A phenylalanine in a loop marks one edge of this site on super-infection exclusion protein B from Gammaproteobacteria. The rest of the site comprises a helical face, a short strand and neighbouring loops, and an 88-residue minibinder is modelled against it. All structures and binding effects here are inferred by computation rather than observed.

Target sequence: IKMQNDKVRSVIQNLTEEQSMVLCAALNEGRKYVVTSKQFPYISELIELGVLNKTFSRWNGKHILFPIEDIYWTELVASYDPYNIEIKPRPRSK

Starting binder: MKLKDIYKLAAKFYKALENGEAETREEVKKLLEEVVKAVPGSPLEIIEREDKNGRVTLEAFLPDEKGYEHELLVQSDKNGKFSSTLVF

The two are predicted to dock like this:
Amino acid sequence: IKMQNDKVRSVIQNLTEEQSMVLCAALNEGRKYVVTSKQFPYISELIELGVLNKTFSRWNGKHILFPIEDIYWTELVASYDPYNIEIKPRPRSK
Amino acid sequence: MKLKDIYKLAAKFYKALENGEAETREEVKKLLEEVVKAVPGSPLEIIEREDKNGRVTLEAFLPDEKGYEHELLVQSDKNGKFSSTLVF
């Protein structure tokens, strides 16, 4: 397993409750971005972790949209339990 | 109410719309009113507007335990189907 994949899994496994909830909302709604009224600490933390992209963030006139990075989104989708509305580690088939 | 409980309510509301459990404006509004009632301190009045093209917007504001109001934004598409977005 490449070092890059290990980093992605480690970040996802160690998300705080607030970081996890923000990403779960995006996963539940099927949107590869987070919608927020301001840059809360848990949003800043996700940017620092490399999960959210600030450079391509957008202001839509009322809200800020932060894209979720592709390498994290792929792992998040694989880890998301839509039944319990939470991110959980799962056995990898790939 | 803790933020985790707010997002769970919003997630269930989203799924109810996706599954067709509320389809008309009136049904969607009633379902949103149930969410508002479940969150202490929420403004009781749902903001409701319609643009010139018939697009309906409903807005609810759900305070967390720190007092910040998180918006549950509900909008119809061109086909009249409602969907929601939780704004943090």
């Amino acid at each position: 397993i490449k070092m890059q994949n290990d980093k992605v899994r480690s970040v996802i496994q160690n998300l705080t409750e607030e970081q996890s909830m923000v990403l779960c909302a995006a996963l539940n709604e099927g949107r590869k971005y987070v919608v927020t009224s301001k840059q809360f600490p848990y949003i800043s933390e996700l940017i620092e972790l490399g999960v959210l992209n600030k450079t391509f963030s957008r202001w839509n006139g009322k809200h800020i949209l932060f894209p979720i990075e592709d390498i994290y989104w792929t792992e998040l989708v694989a880890s998301y339990d839509p039944y319990n509305i939470e991110i959980k580690p799962r056995p990898r088939s790939k | 109410m803790k933020l985790k409980d707010i997002y769970k309510l919003a997630a269930k509301f989203y799924k109810a719309l996706e599954n067709g459990e509320a389809e008309t404006r009136e049904e969607v509004k009633k379902l949103l009113e149930e969410v508002v009632k479940a969150v202490p301190g929420s403004p009781l009045e749902i903001i409701e507007r319609e643009d010139k093209n018939g697009r309906v917007t409903l807005e609810a504001f759900l305070p967390d335990e720190k007092g910040y109001e998180h918006e549950l934004l509900v909008q119809s598409d061109k086909n009249g189907k409602f969907s929601s977005t939780l704004v943090f």

The binder's first helix lies along target M21, C24, N28 and E29, while its last strand ends against target V35, T36 and S37. Binder Y68 meets that phenylalanine, F40, and binder E59 and E71 pair with target K62. Each trial mutates the incumbent, the best binder so far.

## Trial 1: Helix and last strand

If you make K4F+Y14L+L86F+F88Y, predicted binding goes down. On the helix, F4 keeps target M21 but cannot form the lysine's salt bridge to target E17, and L14 lacks the hydroxyl to hydrogen-bond with the backbone of target E29. On the strand, F86 keeps its backbone bond, while Y88 trades target T36 and S37 for contacts including M21, V34 and F40. The lost polar pairings may matter, but no single mutation can be blamed.

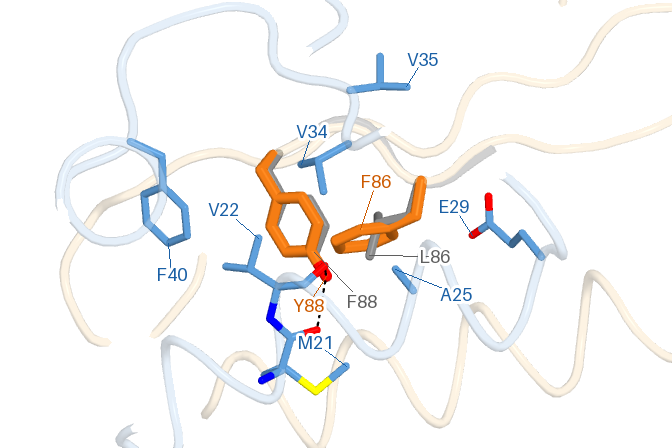
Binder F88Y and L86F near target M21, V22, E29 and V35, with old side chains gray, new ones orange and target residues blue. Each close-up shows one of several predicted models, with close polar atoms joined by dashes; the description keeps to bonds found in a majority of the models.

## Trial 2: Positions 11, 14, 71 and 86

The binder with A11Q+Y14W+E71A+L86F is predicted to underperform the incumbent. Q11 hydrogen-bonds to target N28 but gives up target I85, W14 finds no lasting partner, and F86 loses the backbone bond to target E29. A71 has no carboxylate to hold target K62 and H63. Contact thins in several places at once, which plausibly adds up.

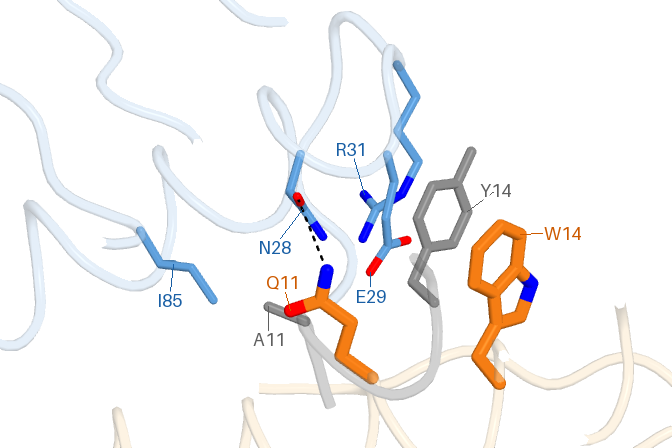
Binder A11Q and Y14W beside target N28, E29, R31 and I85.

## Trial 3: The hydroxyl at 14

With Y14F, modelled affinity holds steady. The ring still rests against target E29, though the backbone hydrogen bond and the contact with target N28 go. Binder Y7 picks up hydrogen bonds to those same residues, so the hydroxyl is either unimportant or readily compensated. The starting design stays.

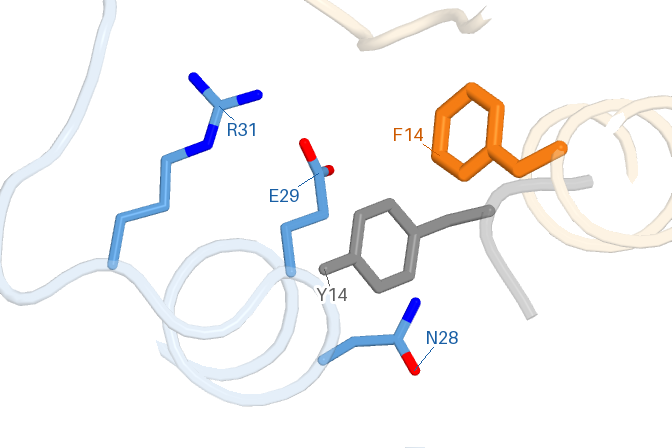
Binder Y14F beside target N28, E29 and R31.

## Trial 4: Valine 87

Make V87Q, and binding is expected to drop. The valine nestles among target V35, T36, S37 and H63. Glutamine gains a hydrogen bond to H63 but leaves T36 and S37. A compact, beta-branched side chain favors strand geometry and probably fits this spot better than a long polar one.

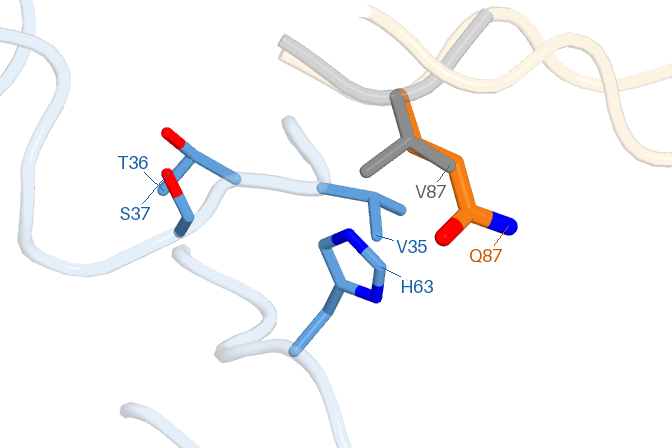
Binder V87Q among target V35, T36, S37 and H63.

## Trial 5: Glutamate 59

The E59M binder falls far below the incumbent in the predictions. E59, on the second strand, forms a salt bridge with target K62 that neutral methionine cannot make. The variant cannot be placed reliably on the target, so its contacts are unknown, but this lone mutation suggests that the charge pair is an anchor.

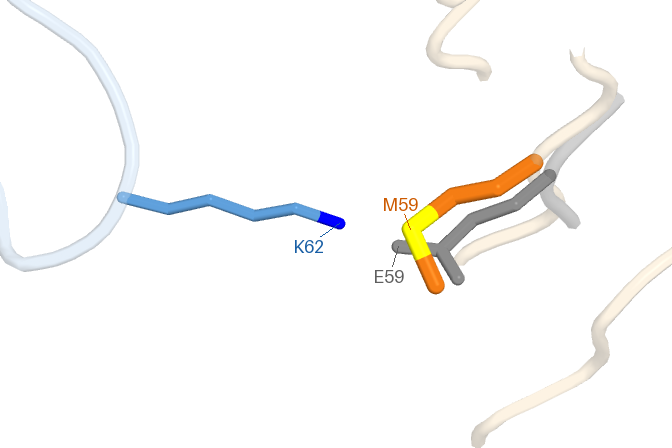
Binder E59M beside target K62.

## Trial 6: The helix face and position 87

Modified through Y7I+A11S+Y14Q+V87I, the binder loses predicted affinity. I7 retains target M21 and I85 but drops C24 and the hydrogen bond to the I85 backbone. S11 only grazes target N28, and Q14 is similarly loose against N28 and E29. I87 keeps most of the valine's neighbours, though not target S37. A less well seated helix is one possible reading.

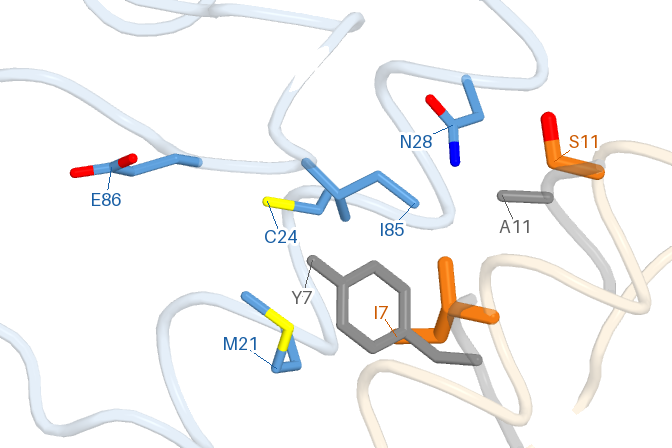
Binder Y7I and A11S near target M21, C24, N28 and I85.

## Trial 7: Positions 5, 7, 43 and 85

If you introduce D5K+Y7V+P43K+T85Q, computed binding goes up sharply. V7 sits against target M21 and A25, a small hydrophobic patch that should suit a short aliphatic side chain. It gives up the tyrosine's hold on target I85, which binder K4 and K8 now reach. On the strand, Q85 exchanges the threonine's hydrogen bond to target R31 for one to target Y33, while lying along R31 and V35.

Neither K5 nor the loop residue K43 makes lasting contact, although they could act through overall charge or the binder's fold. The credit cannot be divided, and all four mutations are carried forward in the new incumbent.

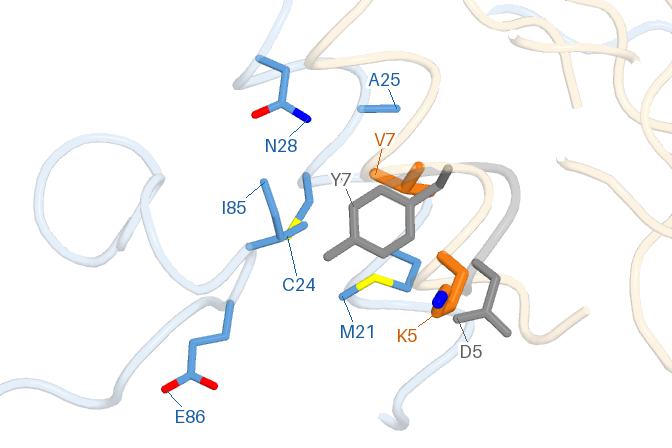
Binder Y7V and D5K, with target M21, C24, A25 and I85.

## Trial 8: Glutamate 18

The binder with E18R matches the incumbent in predicted binding. Neither side chain at this helix position engages the target, so an uneventful charge reversal makes sense. The mutation is not kept.

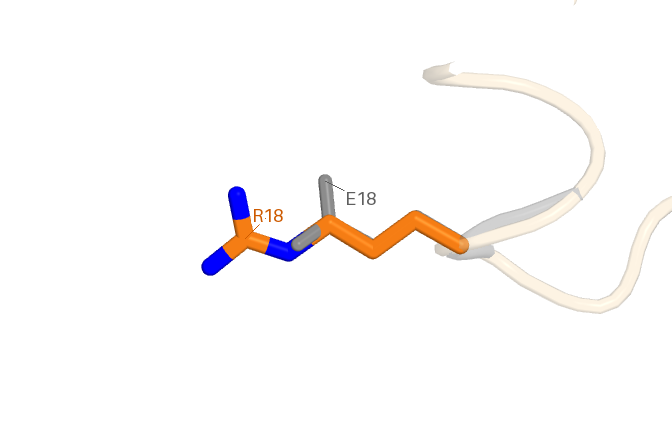
Binder E18R, with no target residue close enough to be drawn.

## Trial 9: The ring at 14

After Y14T, expected affinity is about the same. Threonine gives up the ring's contact with target E29 and the bond to its backbone, and merely brushes target N28. Together with Y14F, this suggests that the tyrosine contributes little despite its tidy contacts. The incumbent keeps Y14.

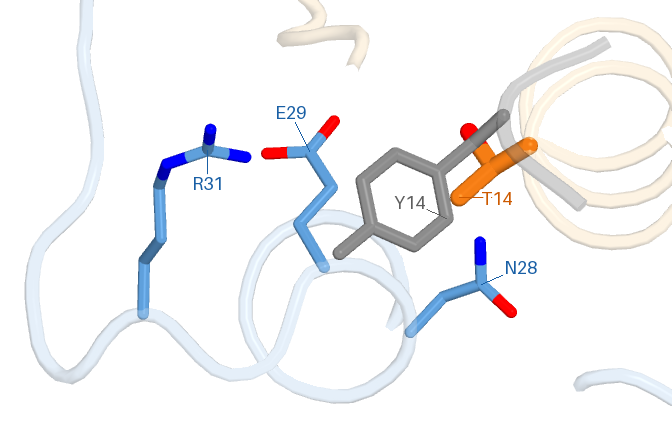
Binder Y14T beside target N28, E29 and R31.

## Trial 10: Helix and third strand

Make K4N+Y14I+H70R+E71D, and modelled binding goes down. In the incumbent, K4 reaches the target's N84 backbone, I85 and E86, the last through a salt bridge. N4 settles for target E17 and M21. I14 still touches target E29, and R70 meets target F40 as the histidine does. D71 keeps the charge but, a methylene shorter, loses target K62 and nearly loses H63. Since position 14 is tolerant, I suspect the shortened side chains at 4 and 71, though neither is isolated.

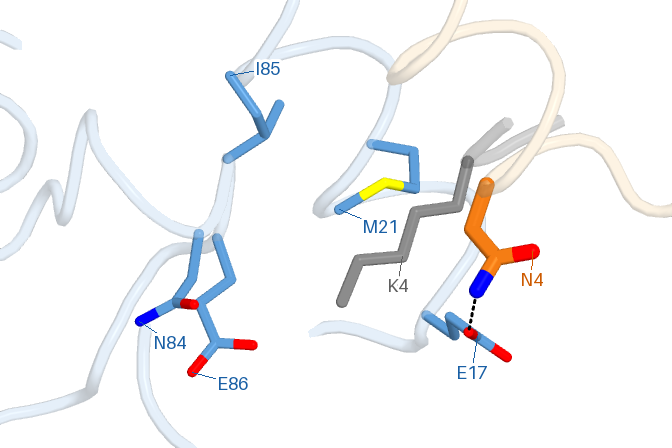
Binder K4N near target E17, M21, N84, I85 and E86.

## Trial 11: Positions 5, 7, 14 and 85

The binder carrying K5D+V7F+Y14N+Q85T is predicted to bind far less well than the incumbent. D5 stays clear of the target, N14 only skims target N28 and E29, and T85 returns to bonding with target R31 in place of Y33. F7 touches more than valine does, adding target C24 and I85, so more contact is no guarantee of improvement. Restoring D5, T85 and an aromatic at 7 largely undoes trial 7, which supports that group of mutations without singling one out.

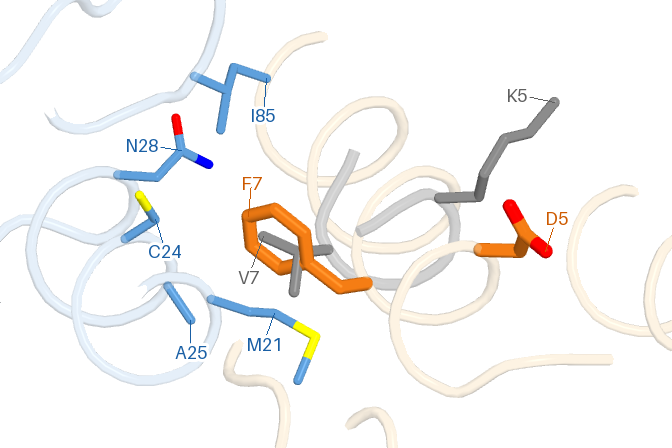
Binder V7F and K5D, with target M21, C24, A25 and I85.

## Trial 12: Leucine 86

L86V leaves predicted affinity essentially unchanged. Valine touches target A25 just as leucine does, and the hydrogen bond to target E29 survives because it comes from the binder's main chain. Either aliphatic residue seems adequate, and L86 stays.

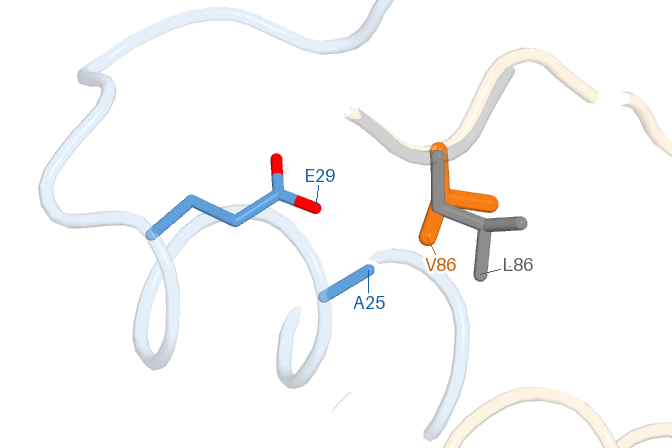
Binder L86V beside target A25 and E29.

## Trial 13: Tyrosine 68

If you make Y68N, predicted binding goes up. Both side chains lie against target F40, so the local contacts do not explain the gain. Elsewhere, binder F88 gains contact with target T36 and a backbone hydrogen bond to S37, while binder K4 lets go of target N84 and I85. Removing the ring may let the end of the last strand seat better. N68 joins the incumbent.

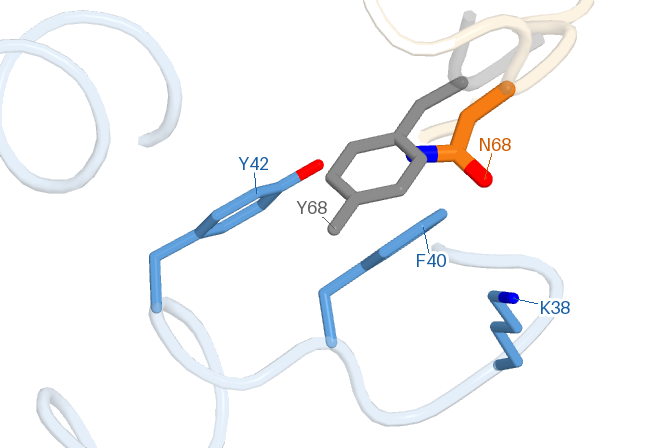
Binder Y68N near target K38, F40 and Y42.

## Trial 14: The terminal residue

The F88N binder is computed to be level with the incumbent. The phenylalanine lies among target V22, A25 and T36, and asparagine keeps only V22 of that packing. However, the main chain still pairs with target V35 and bonds to T36, with a bond to Y42 replacing those to S37. The backbone probably matters more here than the ring. F88 is retained.

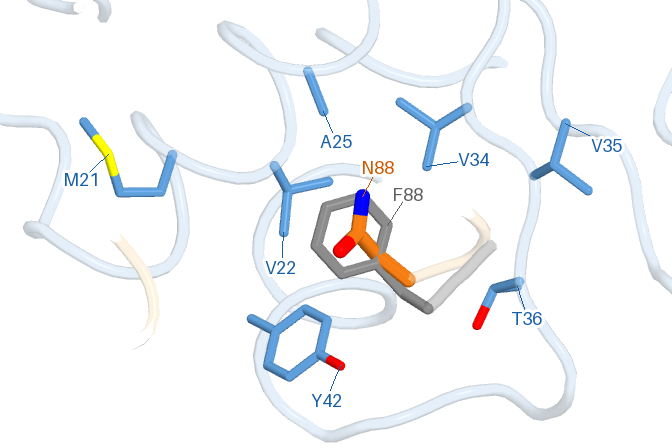
Binder F88N among target V22, A25, V35, T36 and Y42.

## Trial 15: Alanine 11

With A11V, expected affinity holds steady. Valine meets the same target residues as alanine, N28 and I85, so there appears to be room for the extra methyl groups but no reward. The incumbent keeps A11.

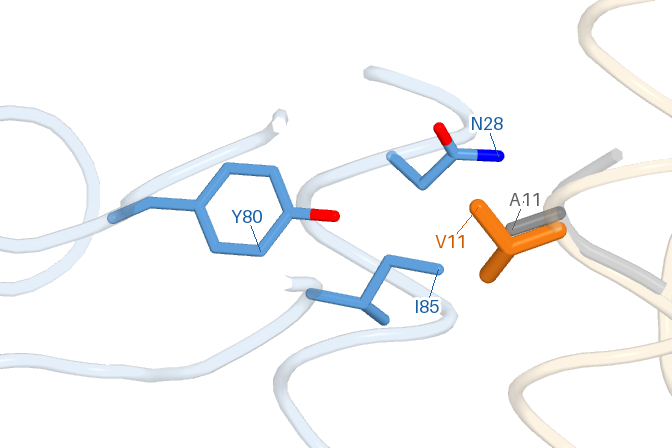
Binder A11V near target N28, Y80 and I85.

## Trial 16: Positions 7, 68, 70 and 87

Introduce V7K+N68Q+H70L+V87Y, and predicted binding drops steeply. No trustworthy pose emerges, so we can reason only from the old contacts. K7 would bring a charge to the hydrophobic patch at target M21 and A25, and Y87 a large ring to the valine's place by target V35, T36 and H63. Both residues facing target F40 change too, so the cause remains open.

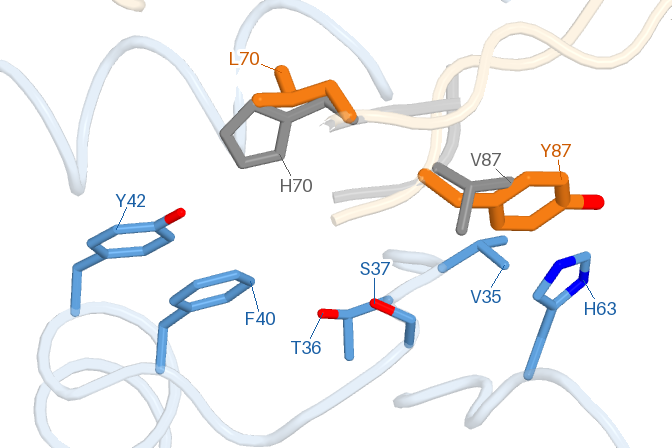
Binder V87Y and H70L, laid onto the incumbent's pose, near target V35, T36, F40 and H63.

## Trial 17: Third and last strands

The binder with N68I+H70E+S84W+Q85D trails the incumbent by a wide predicted margin. I68 still touches target F40, but E70 leaves it. W84 leans on target E29, and the backbone bond to target R31 is lost. D85 gains a salt bridge with R31, yet gives up target Y33 and brings its negative charge close to E29. That repulsion and a disturbed strand may outweigh the new ion pair.

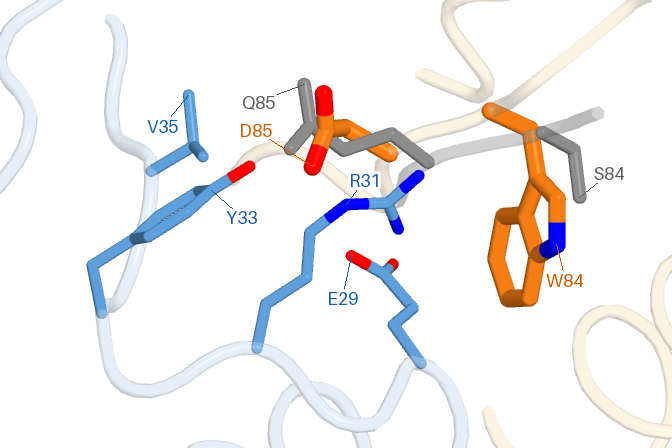
Binder Q85D and S84W near target E29, R31, Y33 and V35.

## What the target wants

The best design is the incumbent from trial 13, carrying D5K+Y7V+P43K+Y68N+T85Q. It has a confidently modelled interface and is predicted to bind far better than the start.

Final binder: MKLKKIVKLAAKFYKALENGEAETREEVKKLLEEVVKAVPGSKLEIIEREDKNGRVTLEAFLPDEKGNEHELLVQSDKNGKFSSQLVF

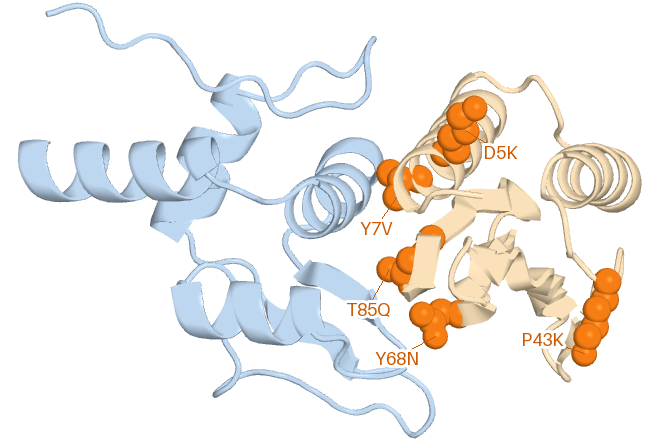
The final complex, with the target pale blue, the binder pale orange and side chains that differ from the start as orange spheres.

The predictions favor a binder that holds target K62 with glutamate at 59 and, on less direct evidence, at 71. They favor a last strand whose backbone bonds to target E29, R31 and V35 through S37, with compact valine at 87. Beside target F40, asparagine at 68 is preferred to tyrosine. Valine at 7 against target M21 and A25, glutamine at 85 reaching target Y33, and lysines at 5 and 43 are supported only as a group.

Binder positions 11, 14, 18, 86 and 88 tolerate the single substitutions tried, without predicted gain. The clearest things to avoid are removing the charge at 59 and putting a long polar side chain at 87. Combined mutations also counsel caution about an aromatic or charge at 7, shorter side chains at 4 and 71, bulk at 84 or 87, and an acid at 85 close to target E29.